# Reshaping a nanobody against a biotin carrier protein

A lysine on a loop between two strands is the landmark of this site. The target is the biotin carboxyl carrier protein of acetyl-CoA carboxylase from Hyphomicrobiales, and the binder is a 120-residue nanobody. All structures and mutation effects here are computed, not measured.

Target: PCLSRPGRRSRGDGPRSRPGPGAAPERGKTHPGAVPSPMVGTAYLRPSPEAKAFVEVGSRVEVGDKLLLIEAMKTFNEIVAPRAGTVAAIFVEDGQPVEYGEALIVIE

Starting nanobody: QVQLQESGGGLVQAGGSLRLSCAASGSTSGIMAMGWYRQAPGKQRELVAAINRLGNTDYANSVKGRFTISRDNAANTVYLQMNSLKPEDTAVYYCNVNRYSYDTGMREYWGQGTQVTVSS

Backbone model:
Amino acid sequence: PCLSRPGRRSRGDGPRSRPGPGAAPERGKTHPGAVPSPMVGTAYLRPSPEAKAFVEVGSRVEVGDKLLLIEAMKTFNEIVAPRAGTVAAIFVEDGQPVEYGEALIVIE
Amino acid sequence: QVQLQESGGGLVQAGGSLRLSCAASGSTSGIMAMGWYRQAPGKQRELVAAINRLGNTDYANSVKGRFTISRDNAANTVYLQMNSLKPEDTAVYYCNVNRYSYDTGMREYWGQGTQVTVSS
């Protein structure tokens, strides 16, 4: 005889009562301070391999400060901070392909 | 603050080959991409080939398989090897450089152009 596992813990029924400003950020999910890529392309965190990165985790930024470049079709697009804050996370590496809407950097 | 020196153009018979060179000098740190555009009389300037800092290339469909772009990073020089030339390749060829600096951000620089004429 086959014992079906009866151990159903809540599932799927919209059990959405987890208040929690302290919940861990999920990678690739919406973050309140996430800066998304406006295009498909290649991300660059620095202007040359030996140069200092535009920002690092812990950097303070102001509106308009350069965060990274995205190359699409040989055109280089400067991605700038949309608001002031501190860089809390960087999700991409130098030379990494990115997709439209992909979270690049979190500013808190 | 980037100077571009192009060379290698000229007159060649259809089916022939030319190699264009473009050397960048001056403030050359931060060059993110180099490439070639061309403009024939009465036409818009069009991308021919480009190569980025990572070595990835892009070509116009009309030149794929005939033209090869390459770069010498130590010399800050980009080359365009043009084989199997056709009269429709006749144009002024311009070197193009995209450079980032912290003072100016991204800037685009253009050479003065070199004429390529392909006789039928």
């Amino acid at each position: 005889p086959c014992l079906s596992r009866p151990g159903r813990r809540s599932r799927g029924d919209g059990p959405r009562s987890r208040p929690g400003p302290g919940a861990a950020p999920e990678r690739g999910k919406t973050h309140p301070g996430a800066v998304p890529s406006p295009m498909v392309g290649t991300a660059y965190l620095r202007p040359s391999p030996e140069a200092k990165a535009f920002v690092e985790v812990g950097s303070r930024v102001e509106v308009g400060d350069k965060l990274l470049l995205i190359e699409a079709m040989k055109t280089f697009n400067e991605i700038v901070a949309p608001r002031a804050g501190t860089v809390a996370a960087i999700f991409v590496e130098d030379g990494q392909p990115v997709e439209y809407g992909e979270a690049l950097i979190v500013i808190e | 603050q980037v100077q571009l020196q192009e060379s290698g153009g000229g007159l060649v018979q259809a089916g022939g080959s030319l190699r264009l060179s473009c050397a960048a000098s001056g403030s050359t740190s931060g060059i993110m991409a180099m490439g070639w555009y061309r403009q024939a009389p009465g036409k818009q300037r069009e991308l021919v080939a480009a190569i980025n800092r990572l070595g990835n290339t892009d070509y116009a469909n009309s030149v794929k398989g005939r033209f090869t772009i390459s770069r010498d990073n130590a010399a800050n020089t980009v080359y365009l090897q043009m084989n199997s030339l056709k009269p429709e390749d006749t144009a002024v060829y311009y070197c193009n450089v995209n450079r980032y600096s912290y003072d100016t951000g991204m800037r685009e620089y253009w050479g003065q152009g070199t004429q390529v004429t392909v006789s039928s």

Numbering is sequential along each chain, with no antibody scheme, making that lysine target K74. Each design mutates the reference, meaning the best nanobody so far.

## R53L

Q: In CDR2, R53 touches target Y44, S48 and P49, hydrogen-bonds to the R46 and P47 backbone, and salt-bridges D94. Does R53L gain or lose predicted affinity?

A: It loses heavily, and no reliable pose emerges. Leucine's inability to make polar side-chain contacts is a likely cause.

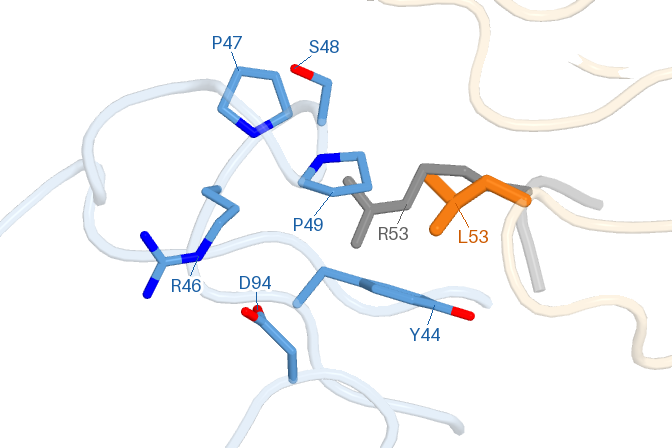
R53L is shown near target Y44, P47 and D94, with the old side chain gray, the new orange and target residues blue. These views use one predicted model apiece and draw its polar contacts as dashes; the text follows the consensus of the predictions, so the two can differ.

## N96S

Q: In CDR3, N96 hydrogen-bonds to target K74. What is the predicted effect of N96S on binding?

A: Positive, and this becomes the reference. Serine keeps the bond, and binder E108 gains a salt bridge to K74, perhaps because the smaller side chain leaves room. Binder L47 and R53 lose contact with target K74 and P49, respectively.

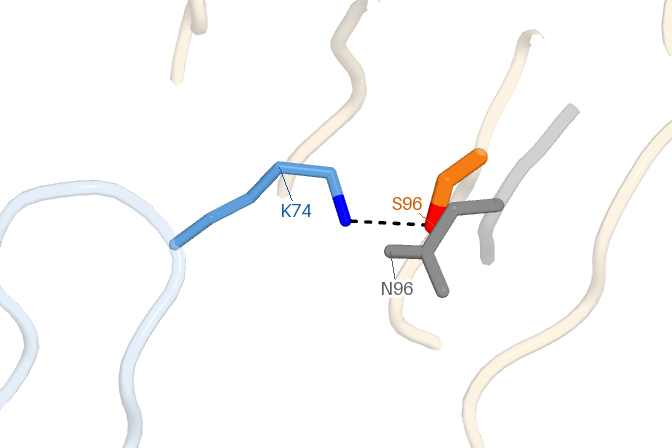
N96S is shown with target K74.

## N52R/Y100L

Q: N52 in CDR2 hydrogen-bonds to target Y44 and E71. Y100 in CDR3 lies against target P47, F54 and K66, hydrogen-bonding to the last. Does N52R/Y100L improve predicted binding?

A: No, it is a large regression, without a dependable pose. Arginine may crowd a polar spot, or leucine may cover less surface than the ring; the effects cannot be separated.

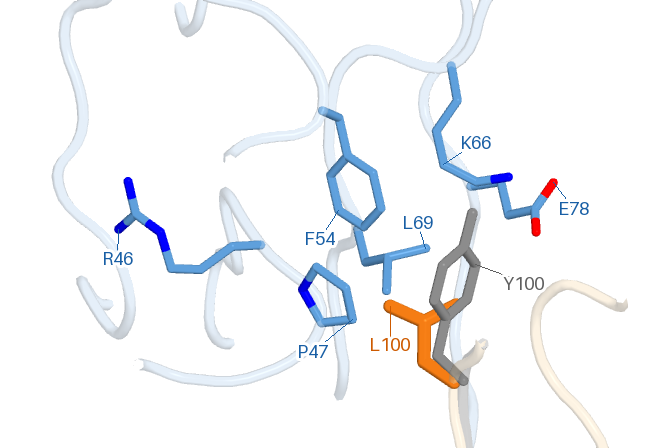
Y100L is overlaid on the earlier pose near target P47, F54 and K66.

## L54P/Y100F

Q: L54 in CDR2 touches target Y44 and G95, while binder Y100 meets target P47, F54 and K66. Does L54P/Y100F gain or lose predicted affinity?

A: It gains, and both mutations carry forward. Proline rests on target T42 and G95; phenylalanine loses the K66 hydrogen bond but adds target L69. Binder S29 now bonds to target S48, and binder N52 switches from target Y44 to T42. Binder R53 gives up its links to target R46 and D94. A reseated CDR2 or better nonpolar packing could explain the gain.

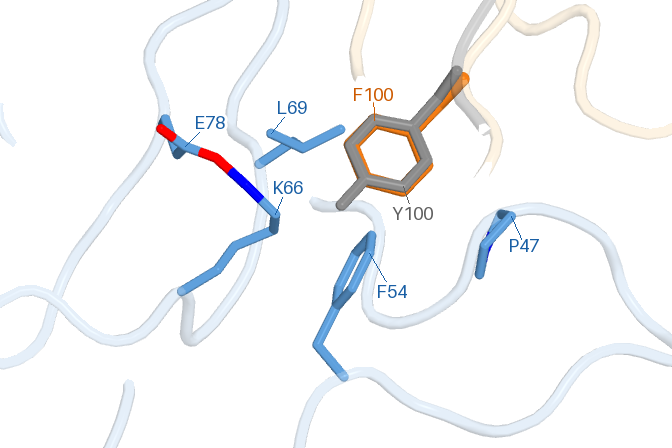
Y100F is shown with target P47, F54, K66 and L69.

## G35N

Q: G35 in CDR1 only grazes target K74. What is the predicted effect of G35N on binding?

A: Strongly negative, with no convincing placement of the nanobody. There is probably little room for a side chain beside the lysine.

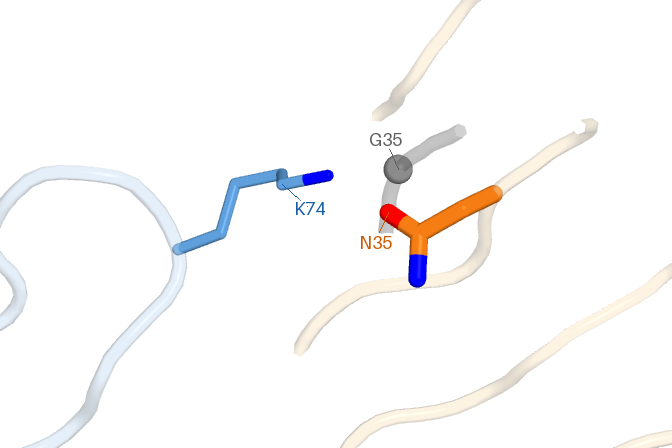
G35N is shown with target K74.

## F100P

Q: Binder F100 covers target P47, F54, K66 and L69. Does F100P improve predicted binding?

A: No, it regresses sharply, leaving the pose uncertain. Proline removes the aromatic surface and may also distort CDR3.

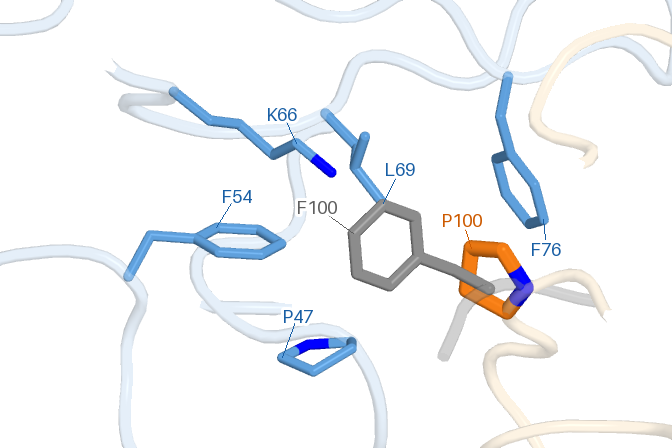
F100P is shown with target P47, F54 and L69.

## G30I/G35D

Q: In CDR1, G30 skims target P47 and S48, and G35 skims target K74. Does G30I/G35D raise or lower predicted affinity?

A: It lowers it greatly, and no trustworthy pose appears. Aspartate could in principle pair with the lysine, but crowding at either position may outweigh that attraction.

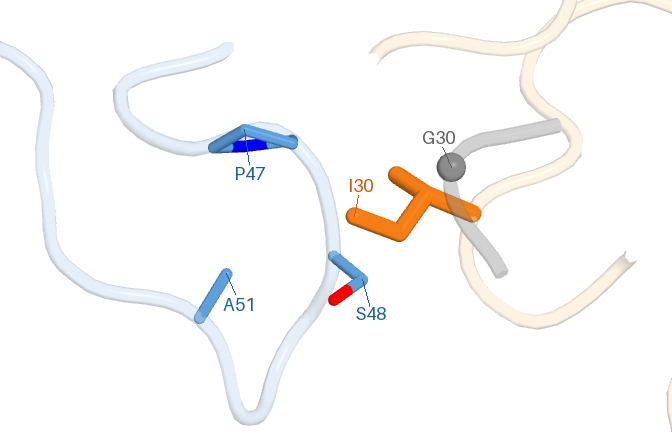
G30I is overlaid on the earlier pose near target P47 and S48.

## G30K/Y102K

Q: Binder G30 lies near target P47 and S48. Y102 in CDR3 rests on target P47 and F54 and hydrogen-bonds to the K52 backbone. How does G30K/Y102K affect predicted binding?

A: Very negatively, with no settled pose. Lysine probably replaces a ring poorly on this nonpolar patch, though losing the glycine may also matter.

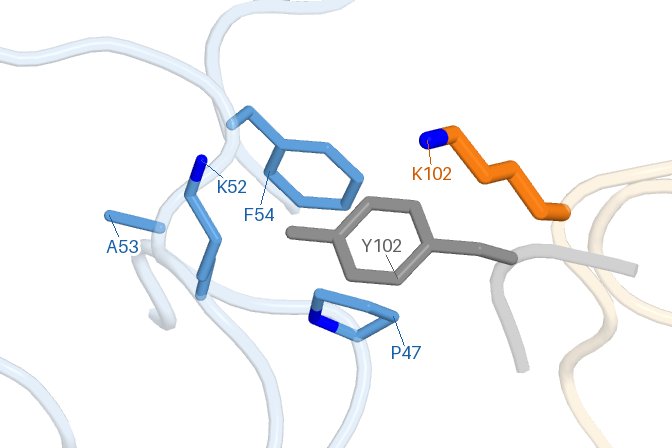
Y102K is shown with target P47, K52 and F54.

## F100W/Y102W

Q: Binder F100 and Y102 share target P47 and F54. Does enlarging both rings with F100W/Y102W improve predicted binding?

A: No, it is far worse. W100 keeps only target P47 and L69, and W102 makes no lasting contact. Binder S29, M32 and P54 lose target S48, L69 and G95, respectively. Together, the tryptophans seem too bulky.

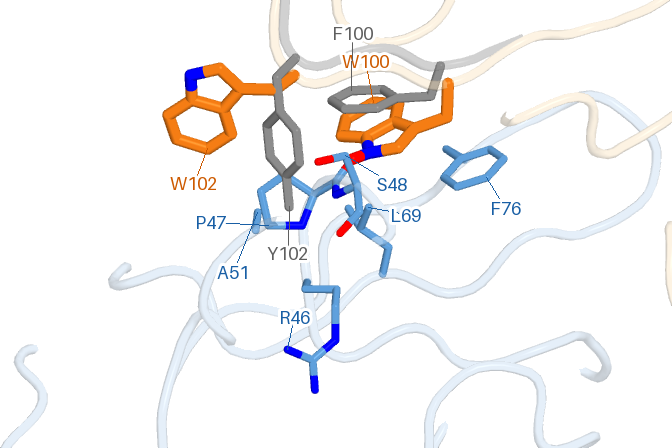
F100W/Y102W is shown near target P47 and L69, with the old binder overlaid on the new pose.

## F100Q

Q: Binder F100 sits against target P47, F54, K66 and L69. Does F100Q gain or lose predicted affinity?

A: It loses a great deal, and the nanobody cannot be placed reliably. A flexible amide likely suits this mostly nonpolar surface less than a ring does.

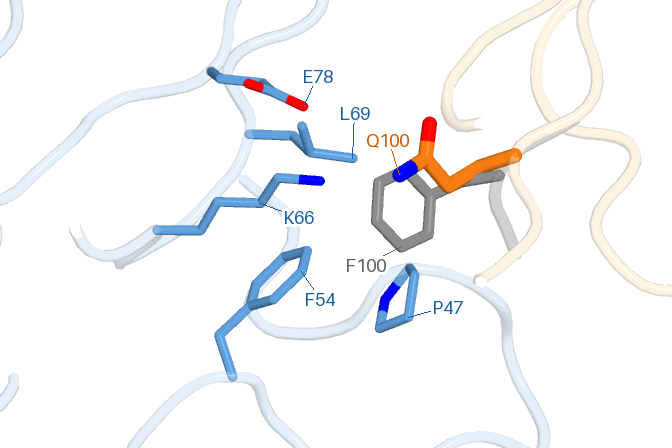
F100Q is shown with target P47, F54 and L69.

## G35F

Q: Binder G35 makes glancing contact with target K74. What is the predicted effect of G35F on binding?

A: Strongly negative, with no credible pose. Since polar asparagine and nonpolar phenylalanine both fail here, size looks more important than polarity.

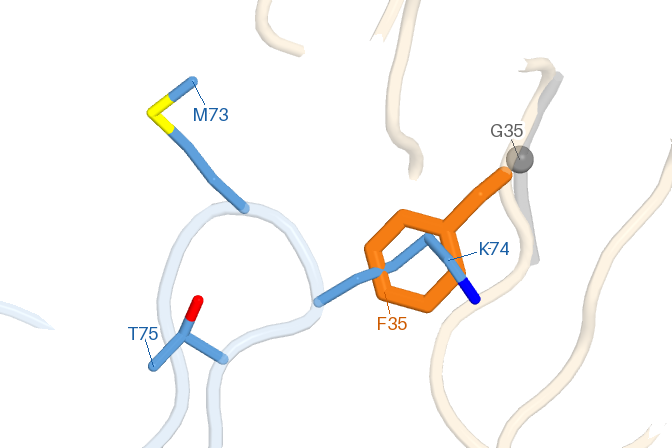
G35F is overlaid on the earlier pose near target M73 and K74.

## F100Y/Y102F

Q: Binder F100 and Y102 both touch target P47 and F54, and Y102 bonds to the target K52 backbone. Does F100Y/Y102F improve predicted binding?

A: Yes, and it becomes the reference. Y100 retains target P47, F54, K66 and L69, while F102 retains P47 and F54 without the backbone bond. Ring size is preserved, but the contacts do not explain the gain.

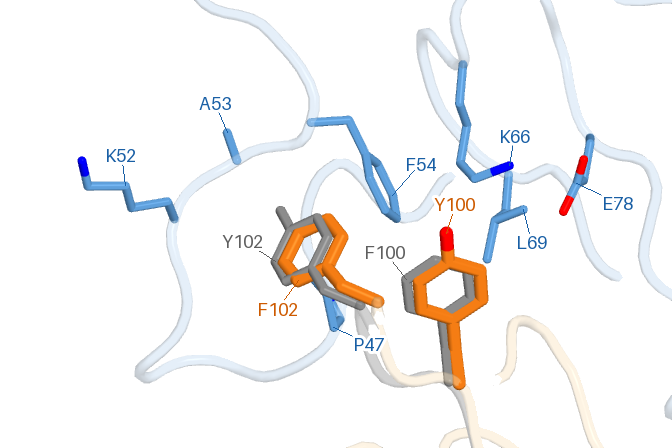
F100Y/Y102F is shown with target P47, K52, F54 and K66.

## S29Y/M106I

Q: S29 in CDR1 hydrogen-bonds to target S48, and M106 in CDR3 leans on target F76. Does S29Y/M106I raise or lower predicted affinity?

A: It lowers it sharply, leaving no dependable pose. Tyrosine may be too large for serine's role, or branched isoleucine may lack methionine's reach.

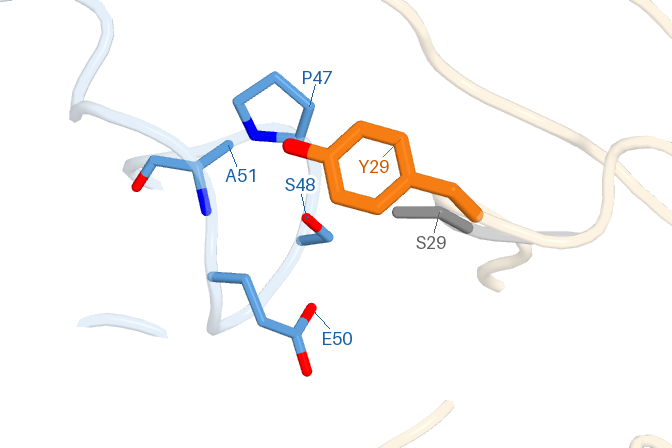
S29Y is overlaid on the earlier pose near target S48 and E50.

## R53Y/N56G

Q: In CDR2, R53 bonds to the target P47 backbone and touches P49, while N56 hydrogen-bonds to target T42. How does R53Y/N56G affect predicted binding?

A: Very negatively, although tyrosine touches target Y44, S48 and P49 and bonds to D94 and the R46 backbone. Binder positions 52 and 56 lose their bonds to target T42, and binder D58 approaches the like-charged target E71. Those costs may outweigh the new contacts.

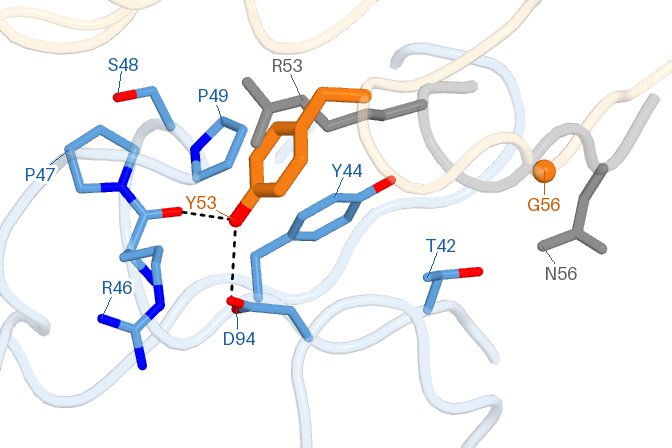
R53Y/N56G is shown with target T42, Y44, P49 and D94.

## M32S/A33E

Q: In CDR1, M32 nestles among target Y44, P47, L69 and F76, and A33 touches target K74 and F76. Does M32S/A33E improve predicted binding?

A: No, it is a large regression, and the nanobody shifts. Serine bonds to target E71. Glutamate bonds to the target M73 and K74 backbone but brings its charge close to E71. New hydrogen bonds apparently cannot offset the repulsion and lost nonpolar packing.

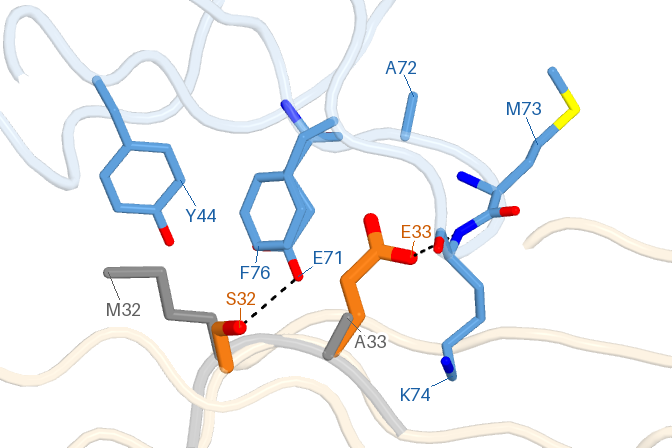
M32S/A33E is shown near target E71, K74 and F76, with the old binder overlaid on the new pose.

## G35L/E108P

Q: Binder G35 brushes target K74, which forms a salt bridge with E108 in CDR3. Does G35L/E108P gain or lose predicted affinity?

A: It loses heavily, and the pose moves. Leucine scarcely reaches target M73 and K74, the salt bridge disappears, and binder M32 and A33 leave target F76. Crowding, lost charge pairing or proline's rigidity could each contribute.

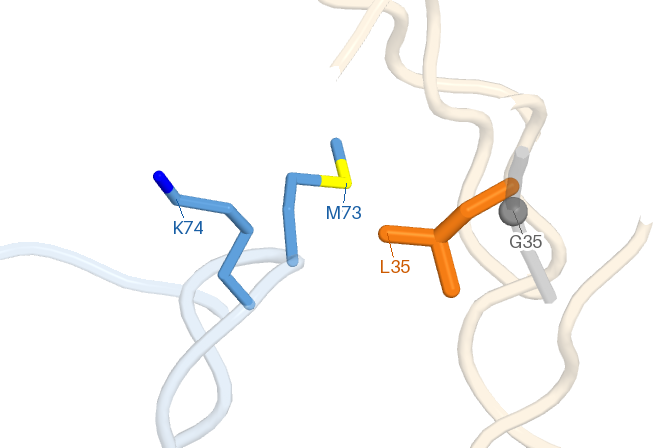
G35L is shown with target M73 and K74.

## A33N

Q: Binder A33 fits against target K74 and F76. What is the predicted effect of A33N on binding?

A: Strongly negative, with no reliable pose. A space that suits a methyl group is probably too tight or too nonpolar for an amide.

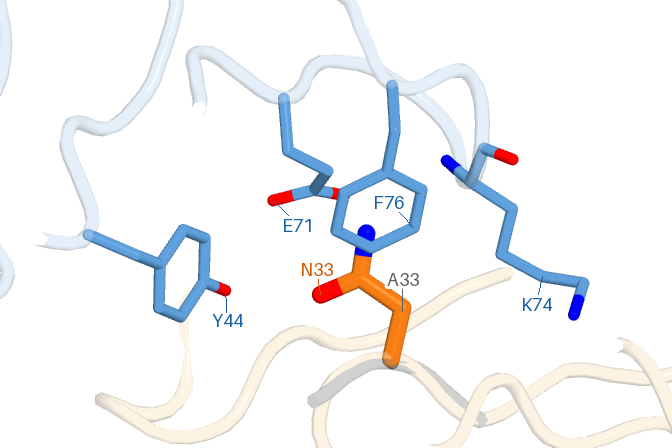
A33N is overlaid on the earlier pose near target K74 and F76.

## N98D

Q: N98 in CDR3 touches target K74 and F76 and hydrogen-bonds to the lysine. Does N98D improve predicted binding?

A: No, it is far worse, and the pose is unresolved. Aspartate has nearly the same shape, so the likely cost is burying a charge beside F76 or losing the amide's hydrogen-bond donor.

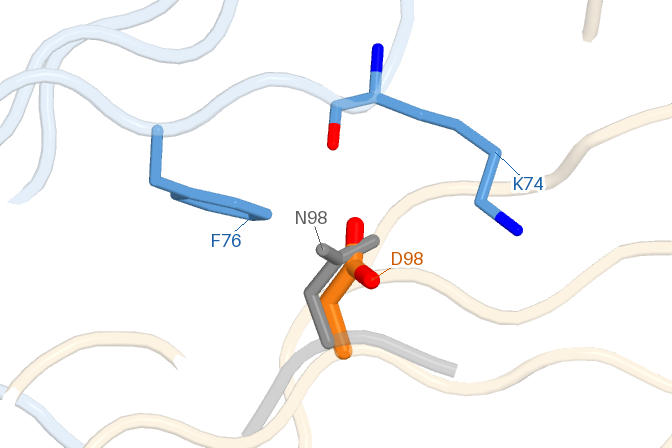
N98D is shown with target K74 and F76.

## R53K

Q: Binder R53 bonds to the target P47 backbone and rests on P49. Does R53K gain or lose predicted affinity?

A: It loses, though not drastically. Lysine only brushes target Y44, S48 and P49, while binder Y100 gains a hydrogen bond to target K66. Arginine's reach and broad bonding group seem to matter beyond its charge.

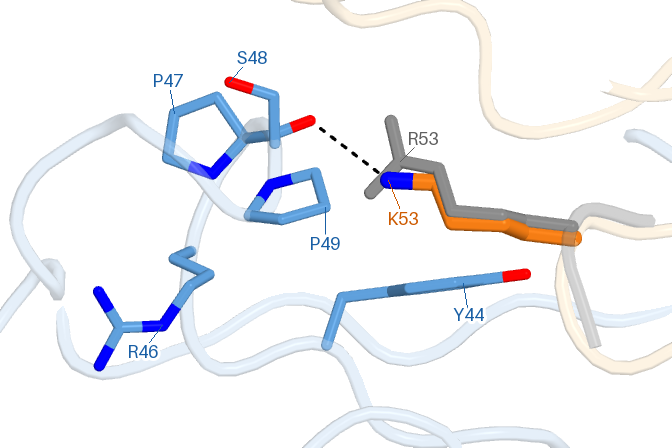
R53K is shown with target Y44, P47, S48 and P49.

## What this target wants

The best design is the one produced by F100Y/Y102F. It differs from the start by L54P/N96S/Y102F, has a confidently modelled interface, and is predicted to bind far better.

Final nanobody: QVQLQESGGGLVQAGGSLRLSCAASGSTSGIMAMGWYRQAPGKQRELVAAINRPGNTDYANSVKGRFTISRDNAANTVYLQMNSLKPEDTAVYYCSVNRYSFDTGMREYWGQGTQVTVSS

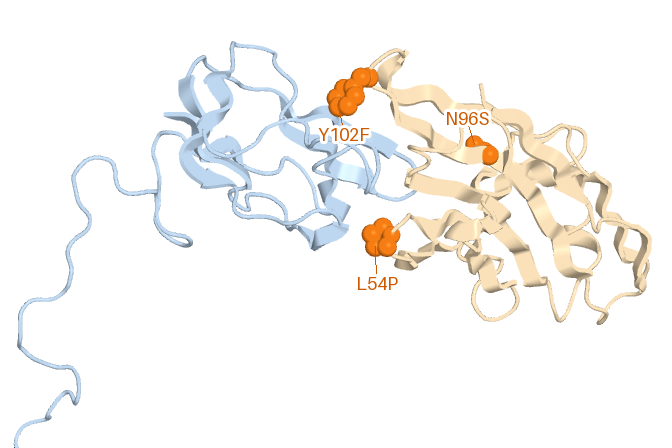
The final complex shows the target in pale blue, the binder in pale orange and side chains changed from the start as orange spheres.

Around target K74, the predictions favor small binder residues, G35 and A33, with neutral hydrogen-bond partners S96 and N98 and a salt bridge from E108. Across the nonpolar surface of target P47, F54, L69 and F76, they favor single aromatic rings at binder positions 100 and 102, with methionines retained at 32 and 106.

In CDR2, they favor arginine at 53 against the target P47 backbone, and N52, P54 and N56 around target T42. Support for those last three, and for the methionines and E108, comes only from contacts and combined mutations.

The predictions argue against adding a side chain at binder position 35, enlarging 33, making 98 acidic, replacing R53, or trading the CDR3 rings for nonaromatic residues or a pair of tryptophans.